An antibody Fv modelled against a MarR-family transcriptional regulator

The starting design is an antibody Fv that sits with both of its chains against a MarR-family transcriptional regulator from Desulfovibrionaceae. All structures and binding effects described here come from computation, and none has been measured. Residues are numbered sequentially along each chain, without an antibody numbering scheme.

Target: MRDFDDVMPLFMTLGAVLTTFARIERRPVDFGLGVTLYPAEVHMLSALDLAGGAGVTGLAASCGVTKGAVSQMVKRLAAKGLVAREPDEPRGRVVLTPLGQAVSRAHFEFHKAHDREFLDYLRGLSEQDYAVCREMCRRMKAWMEAYPE

Starting design: VH: EVQLQESGPSLVKPSQTLSLTCSVTGDSITDGIWSWIRKFPGNKLEYMGYINESGILLYHPSLKSRISITRDTSKNQYYLQLNSVTTEDTATYYCARHWNSYWGQGTSVTVSS VL: DIVLTQSPATLSVTPGDSVSLSCRASQSVSNNLHWYQQKSHESPRLLIKYANRLASGIPSRFSGSGSGTDFTLSINSVETEDFGMYFCQQIYDLTITFGGGTKLEIK

In silico complex, binder last:
Amino acid sequence: MRDFDDVMPLFMTLGAVLTTFARIERRPVDFGLGVTLYPAEVHMLSALDLAGGAGVTGLAASCGVTKGAVSQMVKRLAAKGLVAREPDEPRGRVVLTPLGQAVSRAHFEFHKAHDREFLDYLRGLSEQDYAVCREMCRRMKAWMEAYPE
Amino acid sequence: EVQLQESGPSLVKPSQTLSLTCSVTGDSITDGIWSWIRKFPGNKLEYMGYINESGILLYHPSLKSRISITRDTSKNQYYLQLNSVTTEDTATYYCARHWNSYWGQGTSVTVSS
Amino acid sequence: DIVLTQSPATLSVTPGDSVSLSCRASQSVSNNLHWYQQKSHESPRLLIKYANRLASGIPSRFSGSGSGTDFTLSINSVETEDFGMYFCQQIYDLTITFGGGTKLEIK
């Protein structure tokens, strides 16, 4: 087992990453489509893109916010023409519109261009090393979700 | 039950403006996405555009210079205007709620001298 | 524009046969593909949404499959009421488009 002092630099690096991430999350962005979005809004569009649509409960879980916050964000995104509720679905399955799809694609392309070095590092890992990284991320997520407020 | 009904002229002369009304009952047009779609002779469908609950528009690019979709929420109606029509605009016009779960009956419009 | 190519253009079958209708997109539309039926003198009717989800009130003999560029509508044991036109539609791109249609007719 590693000594506690051997893992402290990793904890310090994690703290710096979280601080930097929080600073980035406060800034609205426009991906060249004439619609200004906060990163939390873009995250919801990406979650909808990956899932092919979702209910409010599923979005609350994946975005880490309350159902009320999801409902308000869906209303704002619908007002921007980016999402819609499916008719004929009980309790409002939410889907992307064509403009919402375009924004999600622009967001993905932005990250491909600007995160290339780090993404290429991940893509170059062996299957075994990649599995270790996924397990570490899963454990960190669970740790932070259980953290006292 | 949501119902949509198209109304307007069945004959329009070339170069004039085609104006159609969609009357909606059973739900409010202040919710959802409301579309115009047309079917040409020969069974070809074209999605013309939509208006959402906040007035955001999406138009087919080939129609963008001639099309206008508007609404009157107090009458629960939305409208299609297509300017400068030609015989190629002869079609059956449908209003529909997007994802196209509810369609009107369609109205046949002929553009002819 | 994303072109949707449907094949065959016409499919002649006997009631009770099972059939598959093809829709191929010129570029990926993910799962954003819908299928519609239009019988003579009727408005179009949504059958399948998002490639494989059966729309409300549609019989289970209809099913959809595929993603990306290649999509299939399947009808298990065709009934006499199923004859008519079938269209695919993509809603992935800013320019929403339909396929050219497949006519399902009695042999």
């Amino acid at each position: 087992m590693r000594d506690f002092d051997d893992v402290m630099p990793l904890f310090m690096t994690l703290g710096a990453v979280l601080t930097t991430f929080a600073r980035i999350e406060r800034r609205p962005v426009d991906f060249g489509l004439g619609v200004t979005l906060y990163p939390a809004e873009v995250h919801m569009l990406s979650a909808l893109d990956l899932a092919g649509g979702a209910g409010v409960t599923g979005l609350a879980a994946s975005c880490g916010v309350t159902k009320g916050a999801v409902s308000q964000m869906v209303k704002r995104l619908a007002a921007k023409g980016l999402v819609a509720r499916e008719p004929d679905e009980p309790r409002g399955r939410v889907v992307l519109t064509p403009l919402g799809q375009a924004v999600s694609r622009a967001h993905f392309e932005f990250h491909k261009a600007h995160d290339r070095e780090f993404l290429d590092y991940l893509r170059g890992l062996s299957e075994q090393d990649y599995a270790v990284c996924r397990e570490m991320c899963r454990r960190m997520k669970a740790w932070m979700e259980a953290y006292p407020e | 039950e949501v119902q949509l009904q198209e109304s307007g002229p069945s004959l329009v002369k070339p170069s004039q403006t085609l104006s159609l009304t969609c009357s909606v009952t059973g739900d409010s047009i202040t919710d959802g996405i409301w579309s115009w779609i047309r079917k040409f002779p020969g069974n070809k469908l074209e999605y013309m555009g939509y208006i959402n609950e906040s007035g955001i528009l999406l138009y087919h690019p080939s129609l963008k210079s001639r099309i206008s979709i508007t609404r009157d929420t107090s009458k629960n109606q939305y409208y299609l205007q297509l300017n400068s029509v030609t015989t190629e605009d002869t079609a059956t016009y449908y209003c529909a709620r997007h994802w196209n779960s509810y369609w009107g009956q369609g109205t046949s419009v002929t553009v002819s001298s | 524009d994303i072109v949707l190519t449907q094949s065959p253009a016409t499919l002649s079958v006997t009631p009770g046969d099972s059939v598959s209708l093809s829709c191929r997109a010129s570029q990926s539309v993910s799962n954003n593909l819908h299928w519609y039926q239009q019988k003579s003198h009727e408005s179009p009717r949504l059958l399948i949404k998002y490639a494989n989800r059966l729309a409300s009130g549609i019989p289970s003999r209809f099913s959809g499959s595929g993603s990306g560029t290649d999509f299939t509508l399947s009808i298990n044991s065709v009934e006499t009421e199923d004859f008519g036109m079938y269209f695919c539609q993509q809603i992935y791109d800013l320019t929403i488009t339909f396929g050219g249609g497949t006519k399902l007719e009695i042999k």

On the heavy chain, N52 hydrogen-bonds to the backbone of target A78 near the end of a helix, while heavy S54 and I56 rest against target A79 and G81. CDR-H3 meets the target loop that follows a short strand: heavy R97 and W99 lie against target P87, and heavy Y102 hydrogen-bonds to target D88. Light K49 and R53 form salt bridges with target E86 and E89 in the same loop, and light Y50 covers target E86 and V95. CDR-L3 faces another helix, with light L94 and I96 at target P98 and light Y92 against target Q101 and R105. Each variant is compared with the parent sequence, meaning the best design found up to that point.

For the heavy I33V + light Y50D variant, we would expect binding to be far weaker than that of the parent sequence. In the parent, heavy I33 in CDR-H1 grazes target A84 and T97, and light Y50 in CDR-L2 lies over target E86 and V95. The variant cannot be placed on the target with confidence, so its contacts are unknown. Removing an aromatic ring and putting a negative charge near target E86 is a plausible cause, although the shorter valine may contribute.

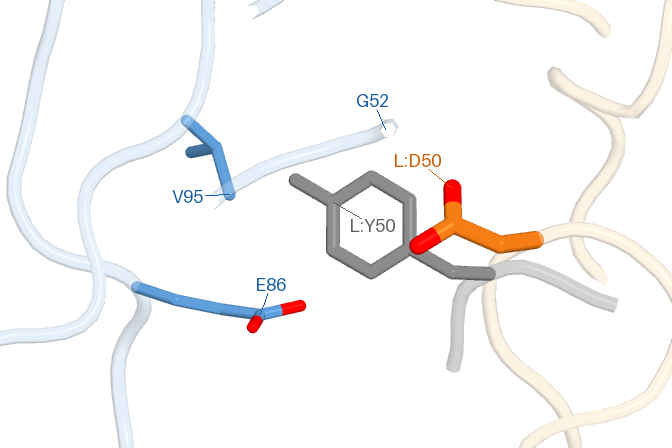
Light Y50D with target G52, E86 and V95, showing the old side chain in gray, the new one in orange and the target residues in blue. In every panel, a dashed line is a polar contact in that particular model; the text goes by what most predictions agree on, which may be fewer bonds.

Heavy N52L + light D93E is a large predicted loss for binding. Again no reliable arrangement of the complex emerges. Leucine cannot supply the hydrogen bond that heavy N52 in CDR-H2 makes to the backbone of target A78, whereas light D93 in CDR-L3 only skims target P98 and R105 and keeps its charge as glutamate. The asparagine seems the likelier loss, but the mutations are not tested apart.

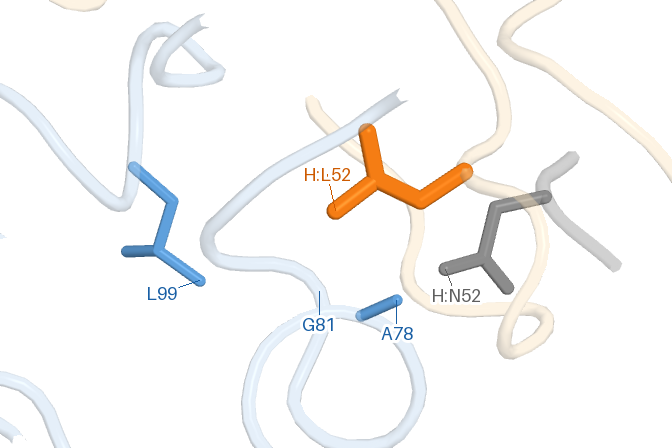
Heavy N52L with target A78, G81 and L99.

Against the target, heavy G32Y makes for an essentially unchanged binder in the prediction. The glycine in CDR-H1 has no lasting contact, while tyrosine hydrogen-bonds to target R85 and lies against target R85 and P87. Heavy R97 also gains a salt bridge with target D88. However, heavy S54 leaves target A79 and light R53 no longer rests on target R93, so gains and losses may cancel. The parent sequence stays as it is.

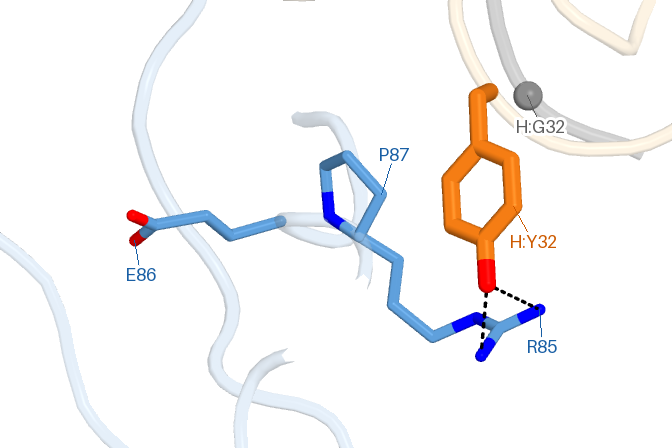
Heavy G32Y with target R85, E86 and P87.

Following heavy G32Y + I56V, the Fv is predicted to bind the target more tightly. The tyrosine now extends along target R85, E86 and P87, and the salt bridge from heavy R97 to target D88 appears again, as does the loss of the contact between heavy S54 and target A79. Valine at heavy 56 in CDR-H2 touches target G81 just as isoleucine does. Since the tyrosine alone is neutral, the gain appears to need the valine, by itself or in combination; the smaller side chain may let the heavy chain settle more comfortably. Both mutations enter the parent sequence.

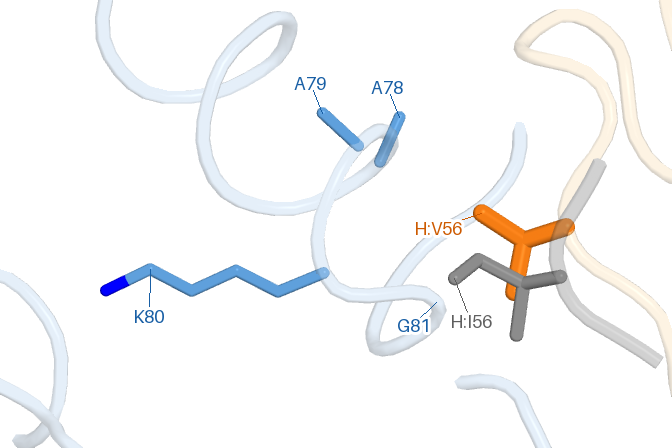
Heavy I56V with target A78, A79, K80 and G81.

The light S30K + I91T variant gains predicted affinity. Light S30 in CDR-L1 has no persistent partner, but the long, positive lysine reaches target D49 and forms a salt bridge. Its neighbour, light N31, adds a hydrogen bond to the backbone of target G52. Light 91 in CDR-L3 only brushes target P98 as either isoleucine or threonine. The new polar contacts offer an explanation, though this comparison cannot divide the credit. Both mutations are carried forward.

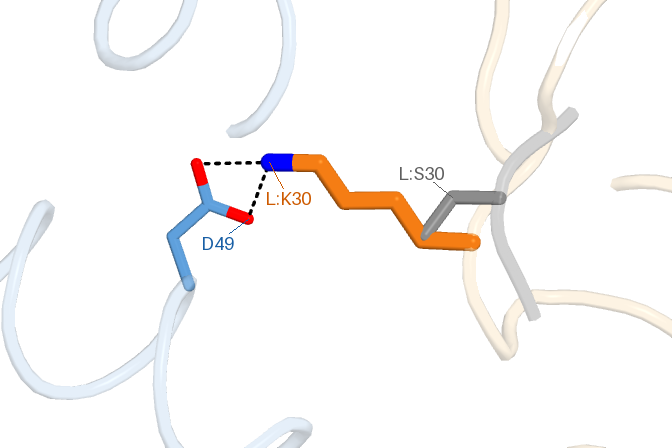
Light S30K with target D49.

Modelled binding after heavy Y50D is worse than that of the parent sequence. This CDR-H2 tyrosine makes only glancing contact with target T97 and P98, and aspartate makes no consistent contact. Heavy L58 loses its hold on target P98, and the bond from light N31 to target G52 disappears, despite a new salt bridge between light D93 and target R105. The ring may therefore support the surrounding interface more than its own contacts suggest. The mutation is discarded.

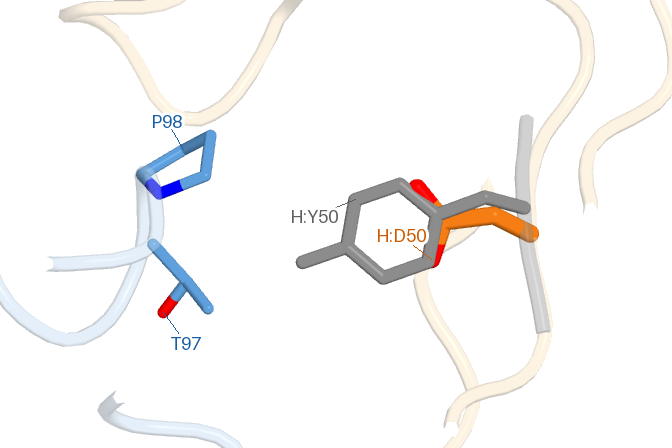
Heavy Y50D with target T97 and P98.

For the heavy N100G variant, we would expect stronger binding than for the parent sequence. Neither residue at this CDR-H3 position engages the target, and the only change in contacts is the loss of the salt bridge between light R53 and target E86. The contacts thus do not explain the gain. Glycine allows backbone angles that other residues find costly, which may ease the fit of the loop. This variant becomes the parent sequence.

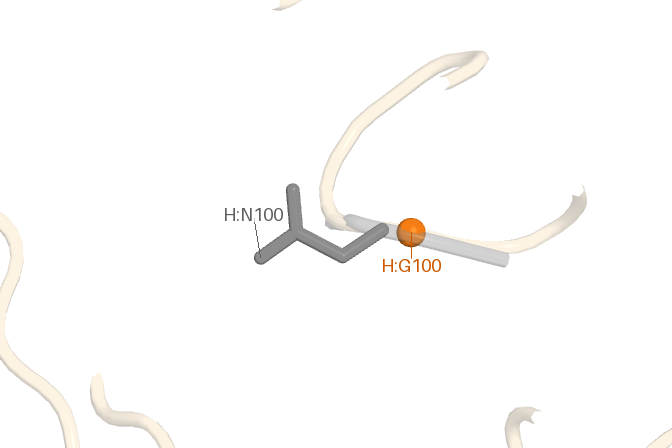
Heavy N100G, with no target residue near enough to be drawn.

Heavy Y32G + light T95S is a computed loss for binding. Restoring glycine removes the ring that covers target R85, E86 and P87, while light 95 in CDR-L3 stays out of contact as either threonine or serine. The lost surface is the more evident explanation, suggesting that the tyrosine is useful in this background even though it was neutral in the starting design. A contribution from the serine cannot be excluded, and neither mutation is kept.

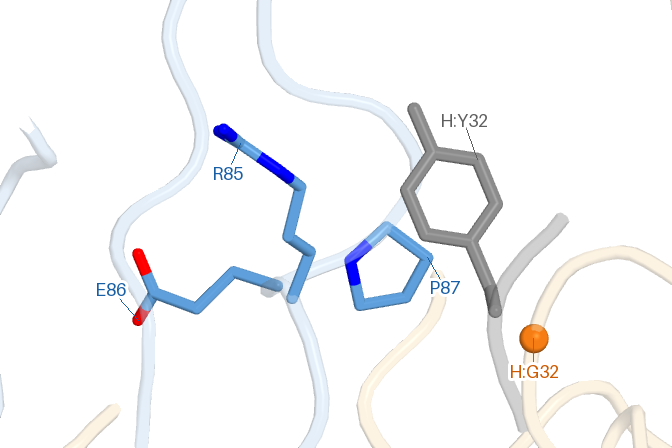
Heavy Y32G with target R85, E86 and P87.

Against the target, light Y92D is predicted to make for a far worse binder. The tyrosine lies along target Q101 and R105 and hydrogen-bonds to the arginine. Aspartate forms a salt bridge and a backbone hydrogen bond with target R105 but gives up the packing. Elsewhere, heavy W99 shifts from target P98 to P87 and V95, heavy H98 leaves target P87, heavy Y32 leaves target E86, and light K30 gains a hydrogen bond to target Q101. A complementary charge appears to be a poor substitute for a broad ring on this helix, and the tyrosine stays.

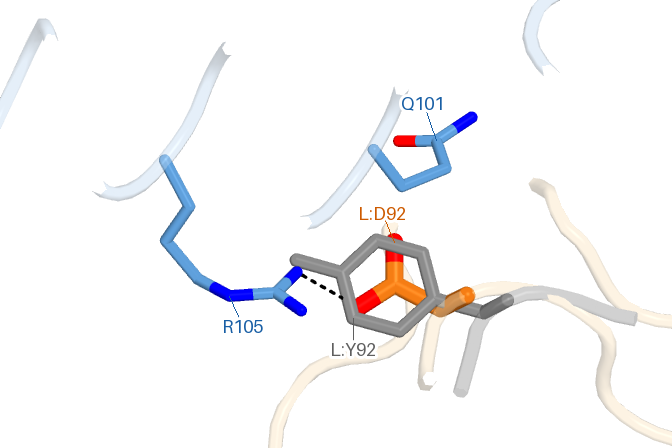
Light Y92D with target Q101 and R105.

Following heavy Y32G + H98D, the Fv is expected to bind less tightly. The tyrosine's contacts with target R85, E86 and P87 vanish, and aspartate in CDR-H3 only skims target P87, against which histidine rests. The salt bridge from heavy R97 to target D88 and the packing of light K49 against target E86 are also lost. Stripping rings from this acidic loop while adding negative charge could each be harmful. The parent sequence is retained.

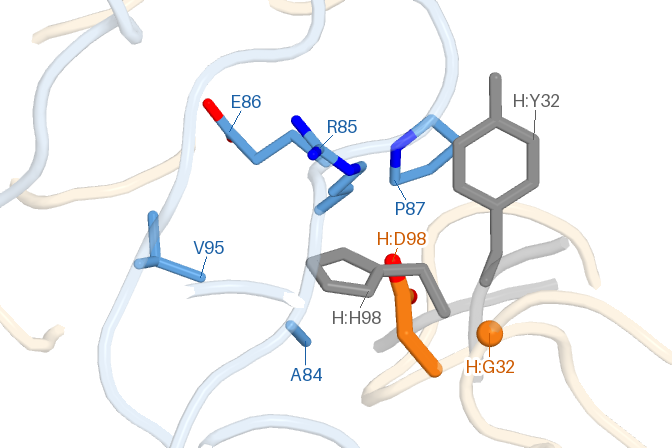
Heavy H98D + Y32G with target A84, R85, E86, P87 and V95.

The heavy L58F + light Y50F variant loses a great deal of predicted affinity. Heavy L58 in CDR-H2 is by now only in faint contact with target P98, and phenylalanine loses even that. At light 50, phenylalanine still covers target E86 and V95. CDR-H3 rearranges, with heavy W99 moving from target P98 to P87 and V95, heavy H98 leaving target P87, and the backbone of heavy S101 bonding to target D88. The added bulk or the missing hydroxyl could be responsible, but the local contacts do not account for so large a drop. Both mutations are dropped.

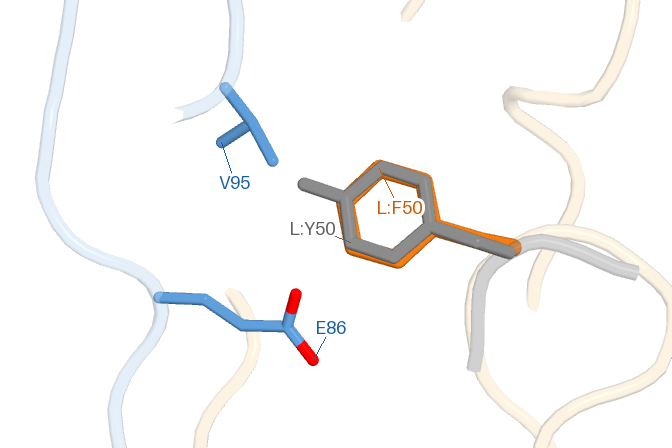
Light Y50F with target E86 and V95.

Predicted binding after heavy H98F + light I96Y is poorer than that of the parent sequence. Phenylalanine widens the histidine's contact with target P87 to include target A84, R85 and E86, and tyrosine in CDR-L3 keeps the isoleucine's contact with target P98. Light R53 regains its salt bridge with target E86, but heavy V56 comes away from target G81. The larger side chains may displace the Fv, so that extra contact does not yield a better fit. The variant is set aside.

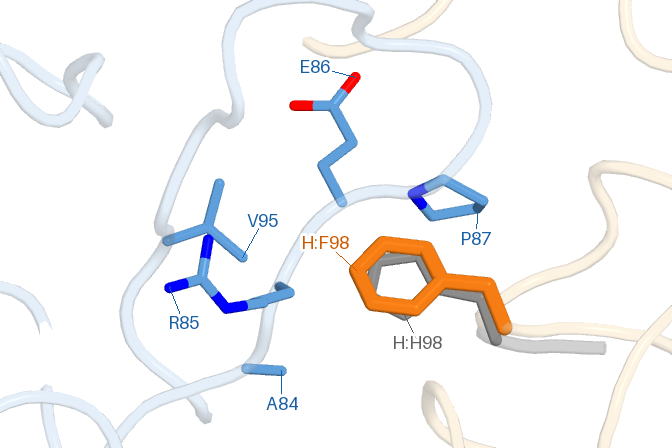
Heavy H98F with target A84, R85, E86, P87 and V95.

For the light T91I variant, we would expect weaker binding than for the parent sequence. Both residues merely graze target P98, and the one contact lost lies elsewhere, between heavy Y32 and target E86. This reversion isolates the threonine and shows that the predictions prefer it here, so the earlier gain should not be assigned to light K30 alone. The effect is probably indirect, perhaps through the shape of CDR-L3. Threonine is retained.

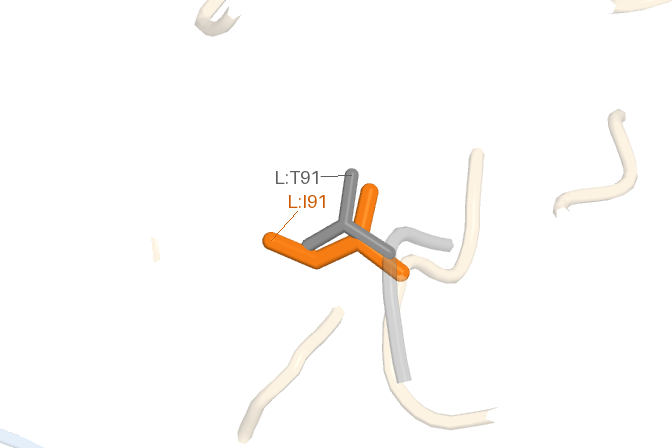
Light T91I, with no target residue near enough to be drawn.

Heavy N52S + light Y50A is a predicted loss for binding. Serine does not keep the hydrogen bond to the backbone of target A78, although heavy S54 takes it over, and alanine no longer reaches target E86 or V95. Heavy Y50 closes on target P98, heavy W99 moves from target P98 to P87, heavy H98 leaves target P87, and light N31 loses its bond to target G52. The substitute contacts may soften the loss, whose cause cannot be assigned to either mutation. The parent sequence stands.

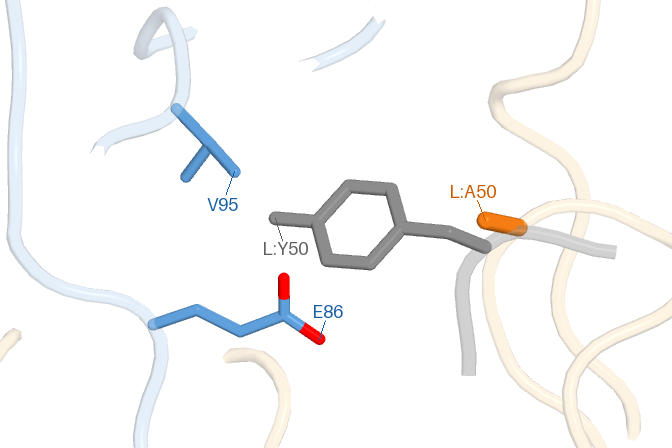
Light Y50A with target E86 and V95.

The best design overall carries heavy G32Y + I56V + N100G and light S30K + I91T. Its interface is modelled with confidence, and its predicted binding is far better than that of the starting design.

Final design: VH: EVQLQESGPSLVKPSQTLSLTCSVTGDSITDYIWSWIRKFPGNKLEYMGYINESGVLLYHPSLKSRISITRDTSKNQYYLQLNSVTTEDTATYYCARHWGSYWGQGTSVTVSS VL: DIVLTQSPATLSVTPGDSVSLSCRASQSVKNNLHWYQQKSHESPRLLIKYANRLASGIPSRFSGSGSGTDFTLSINSVETEDFGMYFCQQTYDLTITFGGGTKLEIK

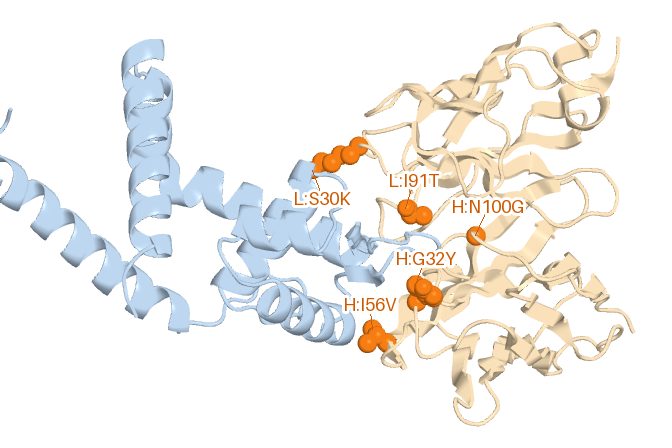
The whole final complex, with the target in pale blue, the binder in pale orange and the side chains that differ from the start as orange spheres.

The predictions favor a binder that covers this target with well-placed rings and meets its acidic residues with positive charges. The clearest cases are tyrosine at light 92, against target Q101 and R105, and tyrosine at heavy 50, near target P98. Tyrosines at heavy 32 and light 50 and histidine at heavy 98 cover the target surface around E86 and P87, though their removal is tested only alongside other mutations. In the final model, heavy R97 pairs with target D88, light K49 with target E86 and E89, light R53 with target E89, and light K30 with target D49. Heavy N52 supplies a hydrogen bond to the backbone of target A78, while heavy W99 and light L94 and I96 give target P98 a hydrophobic cover. Smaller residues are favored in supporting positions, namely glycine at heavy 100, threonine at light 91 and, together with heavy Y32, valine at heavy 56. The predictions disfavor trading interface rings for aspartate, even where a salt bridge results, and they advise caution with added bulk at heavy 58, heavy 98 and light 96.